Sequence changes in an antibody Fv against a cyanophage baseplate protein

Target, a cyanophage baseplate Pam3 plug gp18 domain-containing protein, possibly a single domain of it: MIYITVPDENDSLSQITINETDYNIRFTYNECYDYWSFGLYNSDEEPVVAMTRIVPNFPLFHFYSGGSLPDGVFGCISDTEKVGREAFNEGTAEFVFIPSDEMDE

Starting Fv, numbered sequentially along each chain: VH: EVQLVESGGGLVQPGGSLRLSCAASGFKLSSYIMHWVRKAPGKGLEWVARIIPILSYPRYADSVKGRFTISADTSKNTAYLQMNSLRAEDTAVYYCSRQDILTGENFDYWGQGTLVTVSS VL: DIQMTQSPSSLSASVGDRVTITCRASQDIDDFLAWYQEKPGKAPKLLIYSADDLESGVPSRFSGSRSGTDFTLTISSLQPEDFATYYCQQDFDYRGTFGQGTKVEIK

Structure prediction before any mutation:
């Protein structure tokens, strides 16, 4: 499984490689309502995952938009119910991708 | 064929402990989220706890937090609920169920339940 | 916490009737809603998942729908085996919160 770094920025766009495929991942933090969101884009900058709120659950969404998705599930682990601004920096929350082949063992 | 079999229920005094087991067959726990749900006499269904075995990631209802511990042993394909400091309000039939971690498909299979009675 | 308000708490109906049961979520839960049937002495049975997807082996007289935070279970023509208690459940967060239940009784 892949533990994904969430940059210490209120809006970031980073490159990530999952199962040998390159994507751009965007993280945003909403200061007004105190939540994080993520979105995923393919190498052509087409959205494959629309901006989705990060809650401490799996899966984070049922429907996909655009492009080919990585084969697996995105979710979040948290010690607390709320994933606050500093949660990823402090290590109380982790953003995770679980490849499908790791669940077939 | 998918099956879930609960065991370990019984009669216990307040403050006592019990350990429930949920033996799974026909699927691997590593592909699922495992849940405990209870039904008290004269009441509706209440979610109790869940675990994501591949992550060892548990979560609890507020009513049981600090008293109950959910766990899983993937080598035995079995989930467990350790219940400590039991109270009369914990009296219920306890069910285990599964949820697909990839799709989120809800509790498609349930066990038959095991009765826990907490009484003086 | 997300609350699920289910109505009615009970209803009486005859075989062949169209029955509707409603659940309202206290916040947006997308389509993360399931419906279950419970009969005395038996484990609950999944009917509908993801708000409107019919579980395999469930008769087509059962259907689910969503309008915003309002969710509806419909039985198009009630059969003798459908007299039971029905629950909705949200799983948008890690808490699998159930509604209070609706008992469908024979008239």
């Amino acid at each position: 499984m892949i533990y994904i770094t969430v940059p210490d920025e209120n809006d970031s766009l980073s490159q990530i490689t999952i199962n040998e495929t390159d994507y751009n991942i965007r993280f945003t933090y909403n200061e007004c309502y105190d939540y994080w969101s993520f979105g995923l884009y393919n190498s052509d900058e087409e959205p494959v995952v629309a901006m989705t709120r990060i809650v401490p659950n799996f899966p984070l969404f049922h429907f996909y938009s655009g492009g080919s998705l990585p084969d697996g599930v995105f979710g979040c682990i948290s010690d607390t119910e709320k994933v606050g601004r500093e949660a990823f920096n402090e290590g109380t929350a982790e953003f995770v991708f679980i490849p499908s082949d790791e669940m077939d063992e | 064929e998918v099956q879930l079999v609960e065991s370990g229920g019984g009669l216990v005094q307040p403050g006592g402990s019990l350990r429930l087991s949920c033996a799974a067959s026909g699927f691997k726990l590593s592909s699922y989220i495992m849940h405990w749900v209870r039904k008290a006499p004269g009441k509706g269904l209440e979610w109790v706890a869940r675990i994501i075995p591949i992550l060892s990631y548990p979560r609890y209802a507020d009513s049981v937090k600090g008293r109950f511990t959910i766990s899983a042993d993937t080598s035995k394909n079995t989930a467990y609920l350790q219940m400590n400091s039991l109270r009369a309000e914990d009296t219920a039939v306890y069910y285990c169920s599964r949820q697909d971690i990839l799709t989120g498909e809800n509790f498609d299979y349930w066990g038959q339940g095991t009765l826990v009675t907490v009484s003086s | 916490d997300i609350q699920m308000t289910q109505s009615p708490s009970s209803l009486s109906a005859s075989v062949g009737d169209r029955v509707t049961i409603t659940c309202r979520a206290s916040q947006d839960i997308d389509d993360f809603l399931a419906w279950y049937q419970e009969k005395p002495g038996k484990a609950p049975k999944l009917l509908i998942y993801s708000a409107d997807d019919l579980e395999s082996g469930v008769p087509s007289r059962f259907s689910g729908s969503r309008s915003g935070t309002d969710f509806t279970l419909t039985i198009s023509s009630l059969q003798p085996e459908d007299f039971a208690t029905y629950y909705c459940q949200q799983d948008f967060d890690y808490r699998g919160t159930f509604g209070q239940g609706t008992k469908v009784e024979i008239k």

The site centres on the target's loop from Pro56 to His62. VH CDR-H2 and CDR-H3 lay aliphatic side chains over a patch that includes target Phe58, strand residues Val73, Ile77 and Ile98, and Met103 on a helix. VL CDR-L1 meets target Phe61 and His62, while CDR-L3 hydrogen-bonds to target Asn57 and forms a salt bridge with Glu81. Structures and outcomes alike come from computer prediction, and none is measured. Each mutant is built on the best design so far, the incumbent, and compared with it.

The VL p.Asp93Thr mutant's affinity is estimated to be lower than the incumbent's. In CDR-L3, Asp93 hydrogen-bonds through its backbone to target Asn57, whereas threonine only grazes that residue. The branched side chain may shift the local backbone in this setting. Aspartate stays.

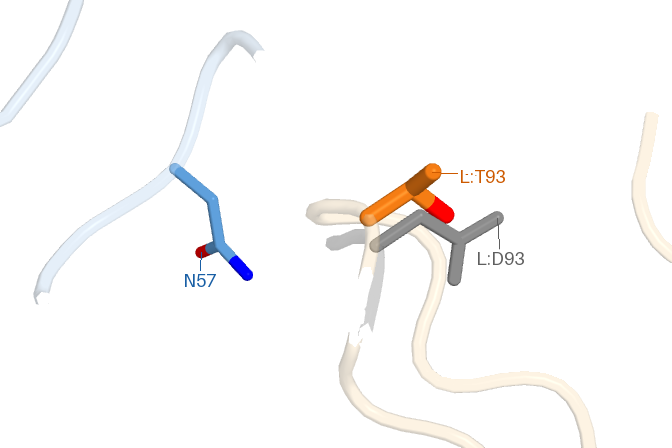
VL p.Asp93Thr beside target Asn57, with the old side chain gray, the new one orange and target residues blue. These views use one predicted model apiece and draw its polar contacts as dashes; the description keeps to bonds found in a majority of the models.

The VH p.Leu55Phe + p.Leu102Lys + p.Thr103Ser mutant is dropped, with far weaker binding predicted. In the incumbent, Leu55 of CDR-H2 rests against target Met1, Phe58, Ile77 and Ile98. In CDR-H3, Leu102 covers target Gly72, Val73 and Met103, and Thr103 brushes target Pro59 and His62. The mutant has no reliable placement. Extra bulk or a charge on this greasy surface could be responsible, but the changes cannot be separated.

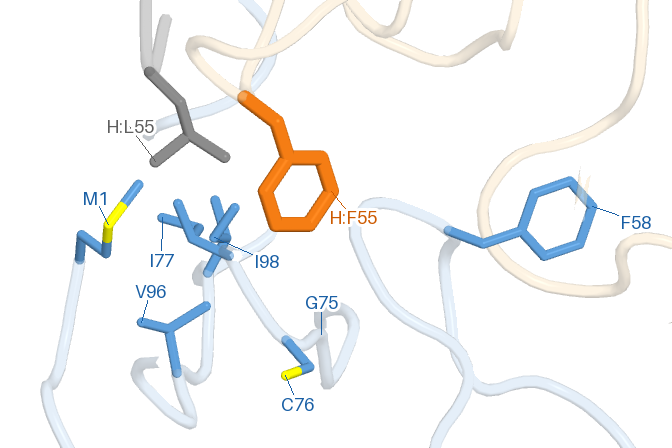
VH p.Leu55Phe with target Met1, Phe58, Ile77 and Ile98.

Seemingly, the VL p.Phe92Trp mutant's predicted affinity is about the same as the incumbent's. Both CDR-L3 residues hydrogen-bond to target Asn57 through the backbone, and tryptophan also leans on target Val55. There appears to be room for the larger ring but little reward. Phenylalanine stays.

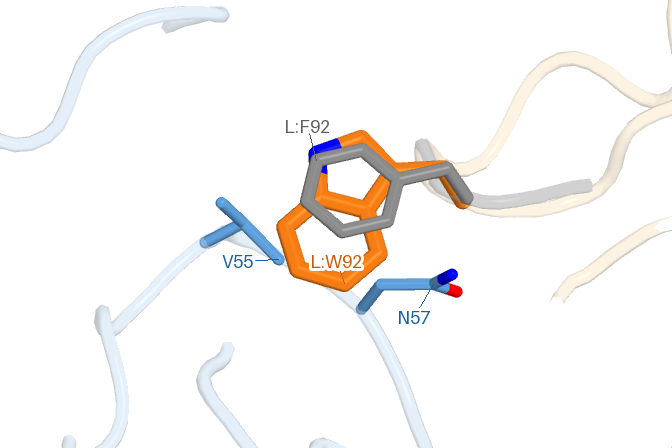
VL p.Phe92Trp with target Val55 and Asn57.

The VH p.Leu55Tyr mutant's modelled affinity probably sinks far below the incumbent's. Leucine fits among target Met1, Phe58, Ile77 and Ile98, while tyrosine leaves the complex without a dependable arrangement. A long, flat ring seems ill suited to this hollow, which would also fit the earlier mutant carrying phenylalanine here. Leucine is kept.

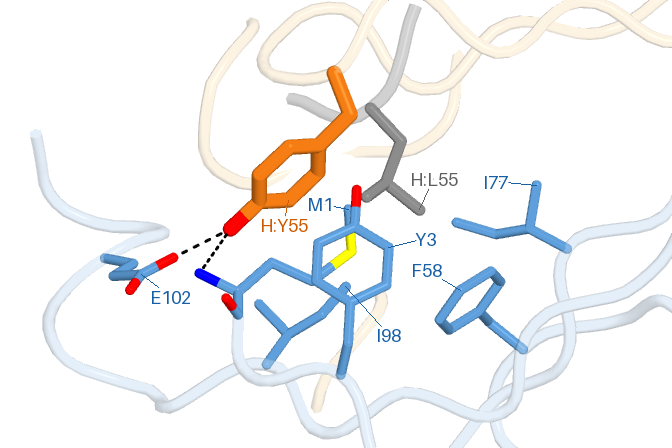
VH p.Leu55Tyr with target Met1, Phe58, Ile77 and Ile98.

Taken alone, VH p.Tyr57Trp may well give tighter binding than the incumbent, by prediction. In CDR-H2, tyrosine lies against target Ile77 and hydrogen-bonds to the backbone of Ser78. Tryptophan gives up that bond but spreads across target Pro56, Phe58, Cys76, Ile77 and Ser78. Its broader ring bridges loop and strand, and the added coverage plausibly outweighs the lost polar contact. This mutant becomes the incumbent.

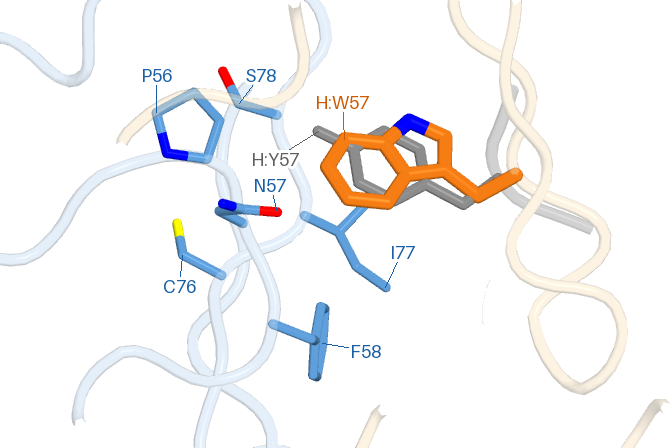
VH p.Tyr57Trp with target Pro56, Phe58, Cys76, Ile77 and Ser78.

It seems from the model that the VL p.Asp31Asn mutant binds about as strongly as the incumbent. The CDR-L1 aspartate hydrogen-bonds to target His62, whereas asparagine only skims His62 and Phe63. Neither the bond nor the charge appears essential, though the change is not adopted.

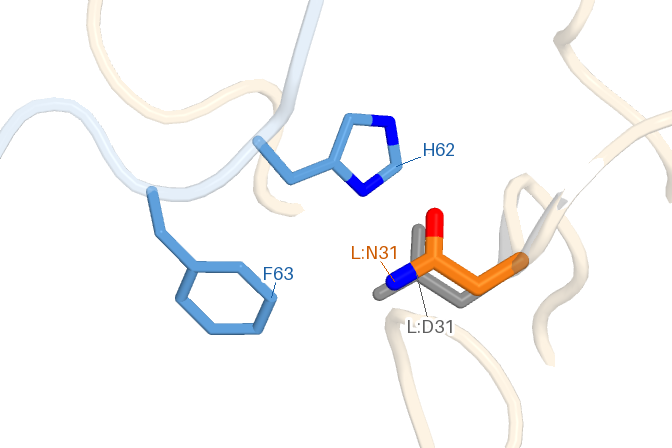
VL p.Asp31Asn with target His62 and Phe63.

The VH p.Ile101Tyr mutant's affinity is estimated to be far lower than the incumbent's. Ile101 of CDR-H3 sits against target Phe58 and Met103, and with tyrosine no convincing complex emerges. The ring and its hydroxyl are probably too large or too polar for the space. Isoleucine stays.

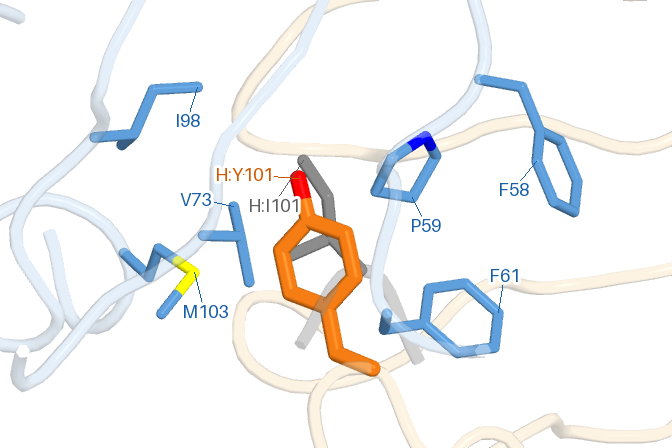
VH p.Ile101Tyr with target Phe58, Val73, Ile98 and Met103.

The VH p.Ile101Ser mutant is dropped, as it is expected to bind far more weakly. Again the placement is uncertain. Serine is small and polar, and could hardly replace isoleucine's contact with target Phe58 and Met103. Together with tyrosine, this suggests a need for a medium-sized hydrophobic side chain.

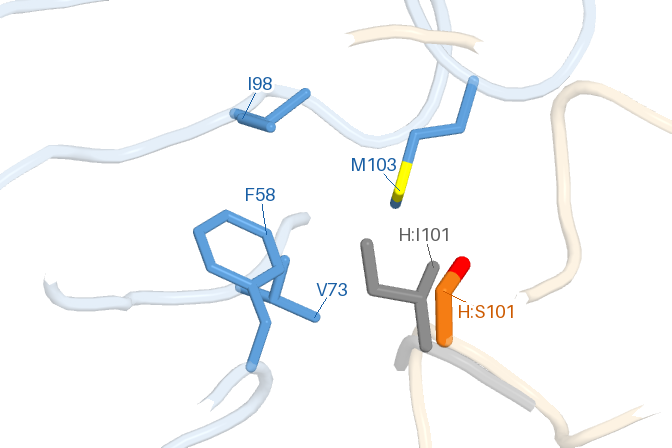
VH p.Ile101Ser with target Phe58, Val73, Ile98 and Met103.

Seemingly, the VH p.Ile52Leu mutant's computed affinity is much lower than the incumbent's. Ile52 of CDR-H2 presses on target Phe58, but the leucine mutant finds no trustworthy position on the target. The two residues are isomers, so shape is the likely issue: isoleucine branches right next to the backbone, and leucine one carbon further out. The change is discarded.

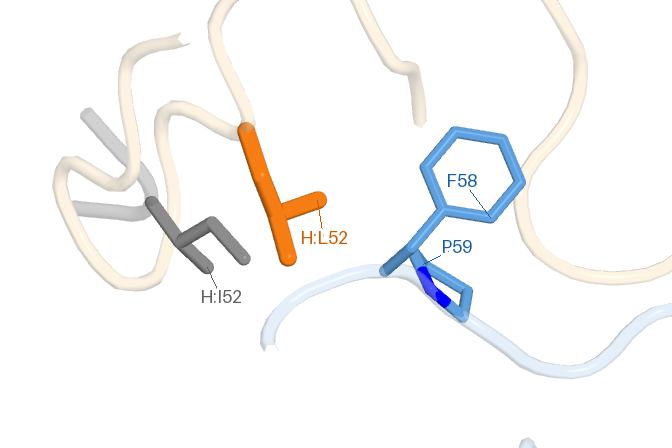
VH p.Ile52Leu with target Phe58 and Pro59.

The VH p.Ile52Met mutant's predicted affinity probably falls well below the incumbent's. Isoleucine's contact with target Phe58 again gives way to an unresolved interface. Methionine is hydrophobic but flexible and unbranched. Both replacements lack the beta branch, which may brace CDR-H2 or fit the target's ring closely. Isoleucine remains.

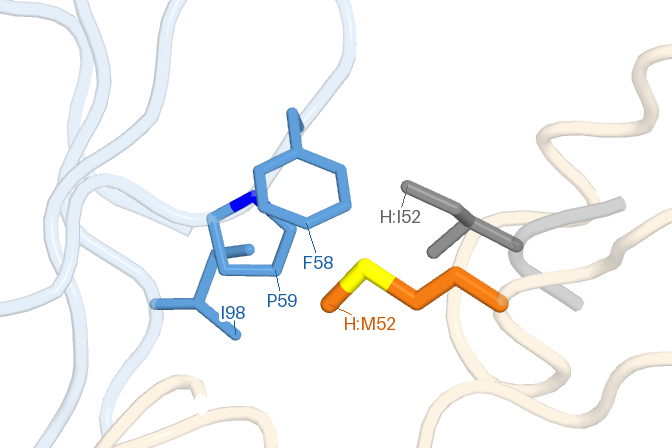
VH p.Ile52Met with target Phe58, Pro59 and Ile98.

On its own, VH p.Leu102Phe may well give far looser binding than the incumbent, according to the model. Leucine lies over target Gly72, Val73 and Met103, while phenylalanine yields no credible binding arrangement. This spot seems to suit a compact aliphatic group, a reading that also fits the earlier mutant containing lysine here. Leucine stays.

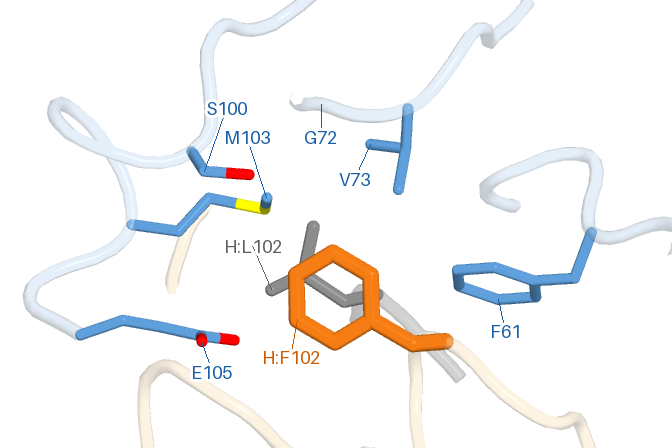
VH p.Leu102Phe with target Gly72, Val73 and Met103.

It seems that the VH p.Asp100Pro + VL p.Asp30His + VL p.Tyr94Trp mutant binds far less strongly than the incumbent in the prediction. VH position 100, in CDR-H3, has no lasting target contact before or after. VL His30, in CDR-L1, reaches target Phe63, where aspartate had no steady partner. In CDR-L3, VL Tyr94 lies against target Pro56 and Glu81, and tryptophan keeps only Glu81. Meanwhile VH Ile101 picks up target Val73, and VH Leu102 trades Val73 for Ser100. Proline may distort CDR-H3, or the lost Pro56 contact may matter, but no single change can be blamed. None is kept.

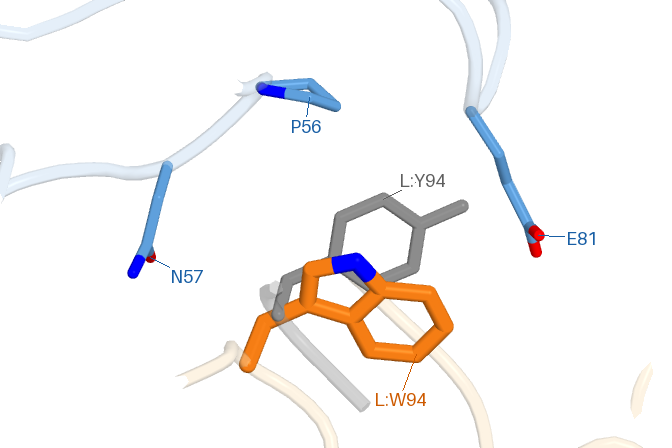
VL p.Tyr94Trp with target Pro56, Asn57 and Glu81.

The VH p.Ser30Arg mutant's affinity is estimated to be higher than the incumbent's. In the incumbent, this CDR-H1 serine hydrogen-bonds to the backbone of target Met103. Arginine instead bonds to the backbone of target Glu102 and lies along Glu105. A long, positive side chain plausibly suits the target's acidic C-terminal end, although it forms no salt bridge. The mutant becomes the incumbent.

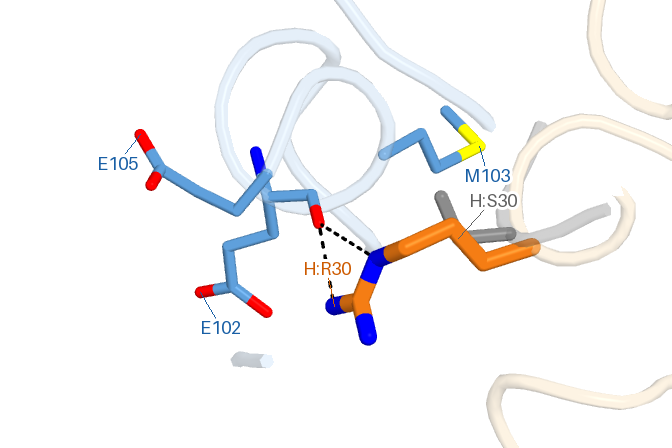
VH p.Ser30Arg with target Glu102, Met103 and Glu105.

The VL p.Asp93Thr mutant, rebuilt on this incumbent, shows no clear gain or loss in predicted binding. As before, the backbone bond to target Asn57 fades to a light touch. VH Trp57 also loses target Cys76, and VL Phe32 loses target Phe61. These contacts do not explain why the earlier penalty disappears. Aspartate stays.

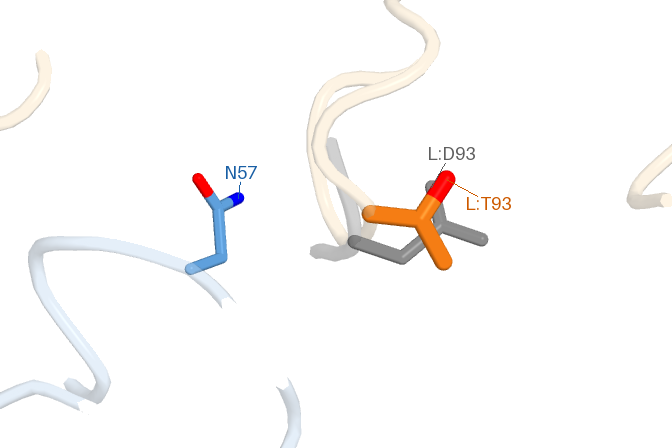
VL p.Asp93Thr beside target Asn57.

Seemingly, the VH p.Ile101Leu mutant's modelled affinity is much the same as the incumbent's. Leucine keeps target Phe58 and Met103 and adds Val73, but neighbouring VH Leu102 loses Val73, and VH Lys28 loses its bond to the backbone of target Asp104. Unlike VH position 52, this one accepts either isomer, consistent with size and hydrophobicity mattering more than branching. The incumbent stands.

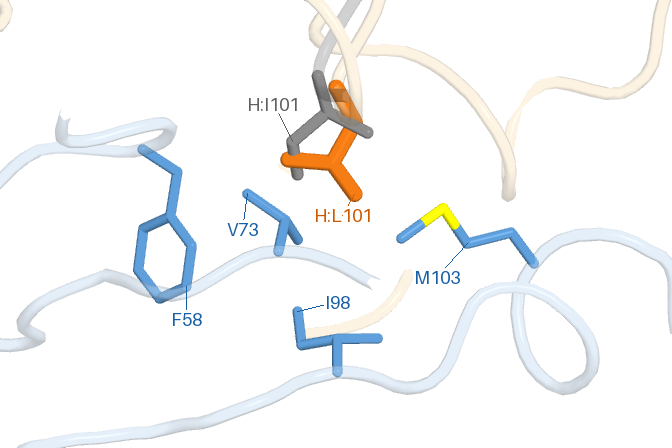
VH p.Ile101Leu with target Phe58, Val73, Ile98 and Met103.

The VH p.Ile54Phe mutant's expected affinity probably sinks far below the incumbent's. Ile54 of CDR-H2 nestles against target Ile98, Glu102 and Met103, where strand meets helix. With phenylalanine the docking is uncertain, perhaps because the ring crowds that junction. Isoleucine is retained.

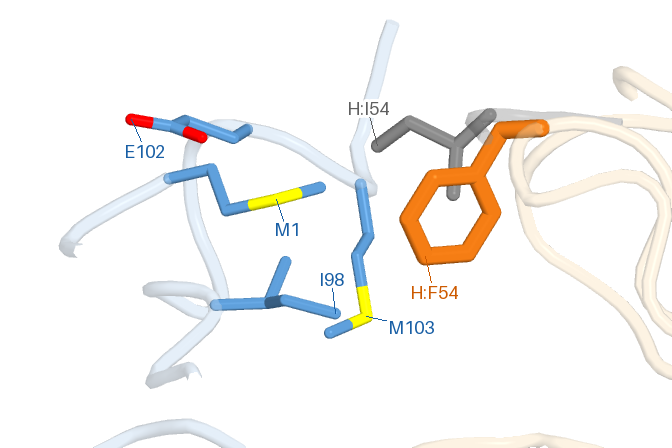
VH p.Ile54Phe with target Ile98, Glu102 and Met103.

Taken as a whole, the VH p.Ile101Leu + VL p.Phe32Trp + VL p.Asp93Thr mutant may well bind more tightly than the incumbent, as modelled. VH Leu101 holds target Phe58 and Met103 just as isoleucine does. In CDR-L1, VL Trp32 keeps phenylalanine's contacts with target Phe61 and His62 and extends to Pro59. VL Thr93 now preserves the backbone bond to target Asn57, touches Pro56 and Glu81, and hydrogen-bonds to Glu81.

Elsewhere, VL Asp28 gains a salt bridge with target Arg53, and VL Arg95 settles against target Glu81. VH Asp62 no longer sits near the like charge of Glu81, though VH Trp57 loses target Cys76. The leucine and threonine are each neutral alone on this incumbent, which points to the tryptophan or to cooperation among the changes, but the tryptophan is never tried alone. All three carry forward in the new incumbent.

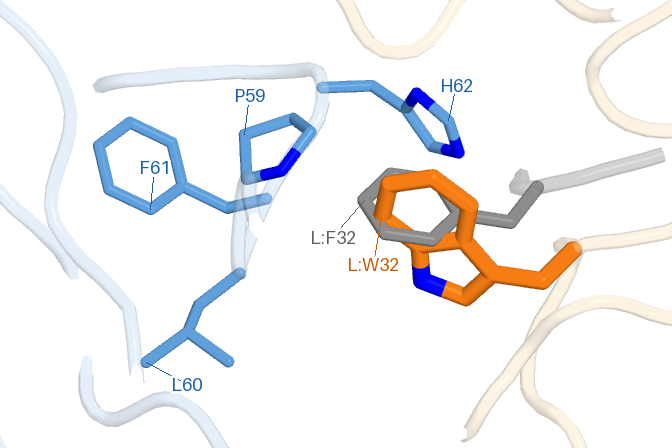
VL p.Phe32Trp with target Pro59, Leu60, Phe61 and His62.

It seems that the VH p.Leu55Phe + VL p.Trp32Tyr + VL p.Phe92Lys mutant is, by prediction, a far weaker binder than the incumbent. It gives no reliable complex. The changes replace VH Leu55 among target Met1, Phe58, Ile77 and Ile98, shrink the VL ring covering target Pro59, Phe61 and His62, and put a positive charge where VL Phe92 now meets target Arg53 and Val55. Any could contribute, although every mutant with a ring at VH position 55 fares badly. None is adopted.

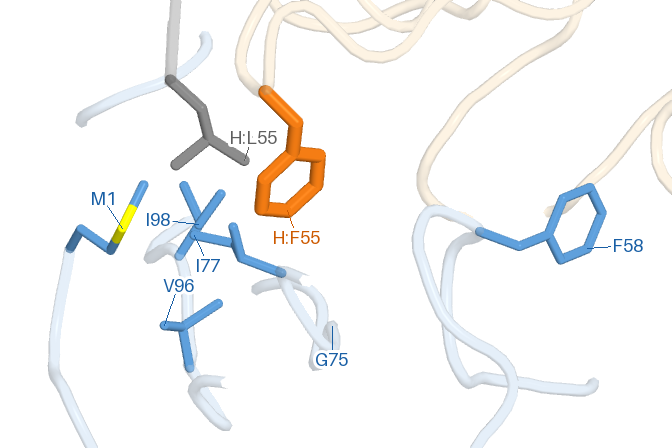
VH p.Leu55Phe with target Met1, Phe58, Ile77 and Ile98.

The best design overall carries VH p.Ser30Arg + p.Tyr57Trp + p.Ile101Leu and VL p.Phe32Trp + p.Asp93Thr. It is predicted to bind far better than the start, with a confidently modelled interface.

Final Fv: VH: EVQLVESGGGLVQPGGSLRLSCAASGFKLRSYIMHWVRKAPGKGLEWVARIIPILSWPRYADSVKGRFTISADTSKNTAYLQMNSLRAEDTAVYYCSRQDLLTGENFDYWGQGTLVTVSS VL: DIQMTQSPSSLSASVGDRVTITCRASQDIDDWLAWYQEKPGKAPKLLIYSADDLESGVPSRFSGSRSGTDFTLTISSLQPEDFATYYCQQDFTYRGTFGQGTKVEIK

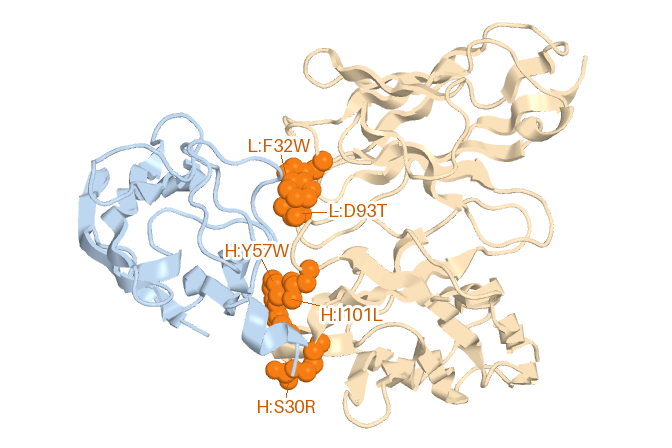
The final complex, with the target pale blue, the Fv pale orange and the side chains that differ from the start as orange spheres.

The predictions favor a closely fitted aliphatic core over the target patch around Phe58, Ile98 and Met103: isoleucine at VH 52 and 54, leucine at VH 55 and 102, and either isomer at VH 101. They disfavor rings at VH 54, 55, 101 and 102, serine at VH 101, and even leucine or methionine at VH 52.

Around that core, they favor tryptophan at VH 57, spanning target Pro56 to Ile77, and arginine at VH 30 beside the target's acidic tail. Tryptophan at VL 32 and threonine at VL 93 are supported only as part of a combination, and threonine alone is neutral or worse. The favored design also keeps the CDR-L3 backbone bonded to target Asn57, VL Tyr94 against target Pro56, and VL Arg95 paired with target Glu81. VL 31 tolerates asparagine and VL 92 tolerates tryptophan, with no predicted gain from either.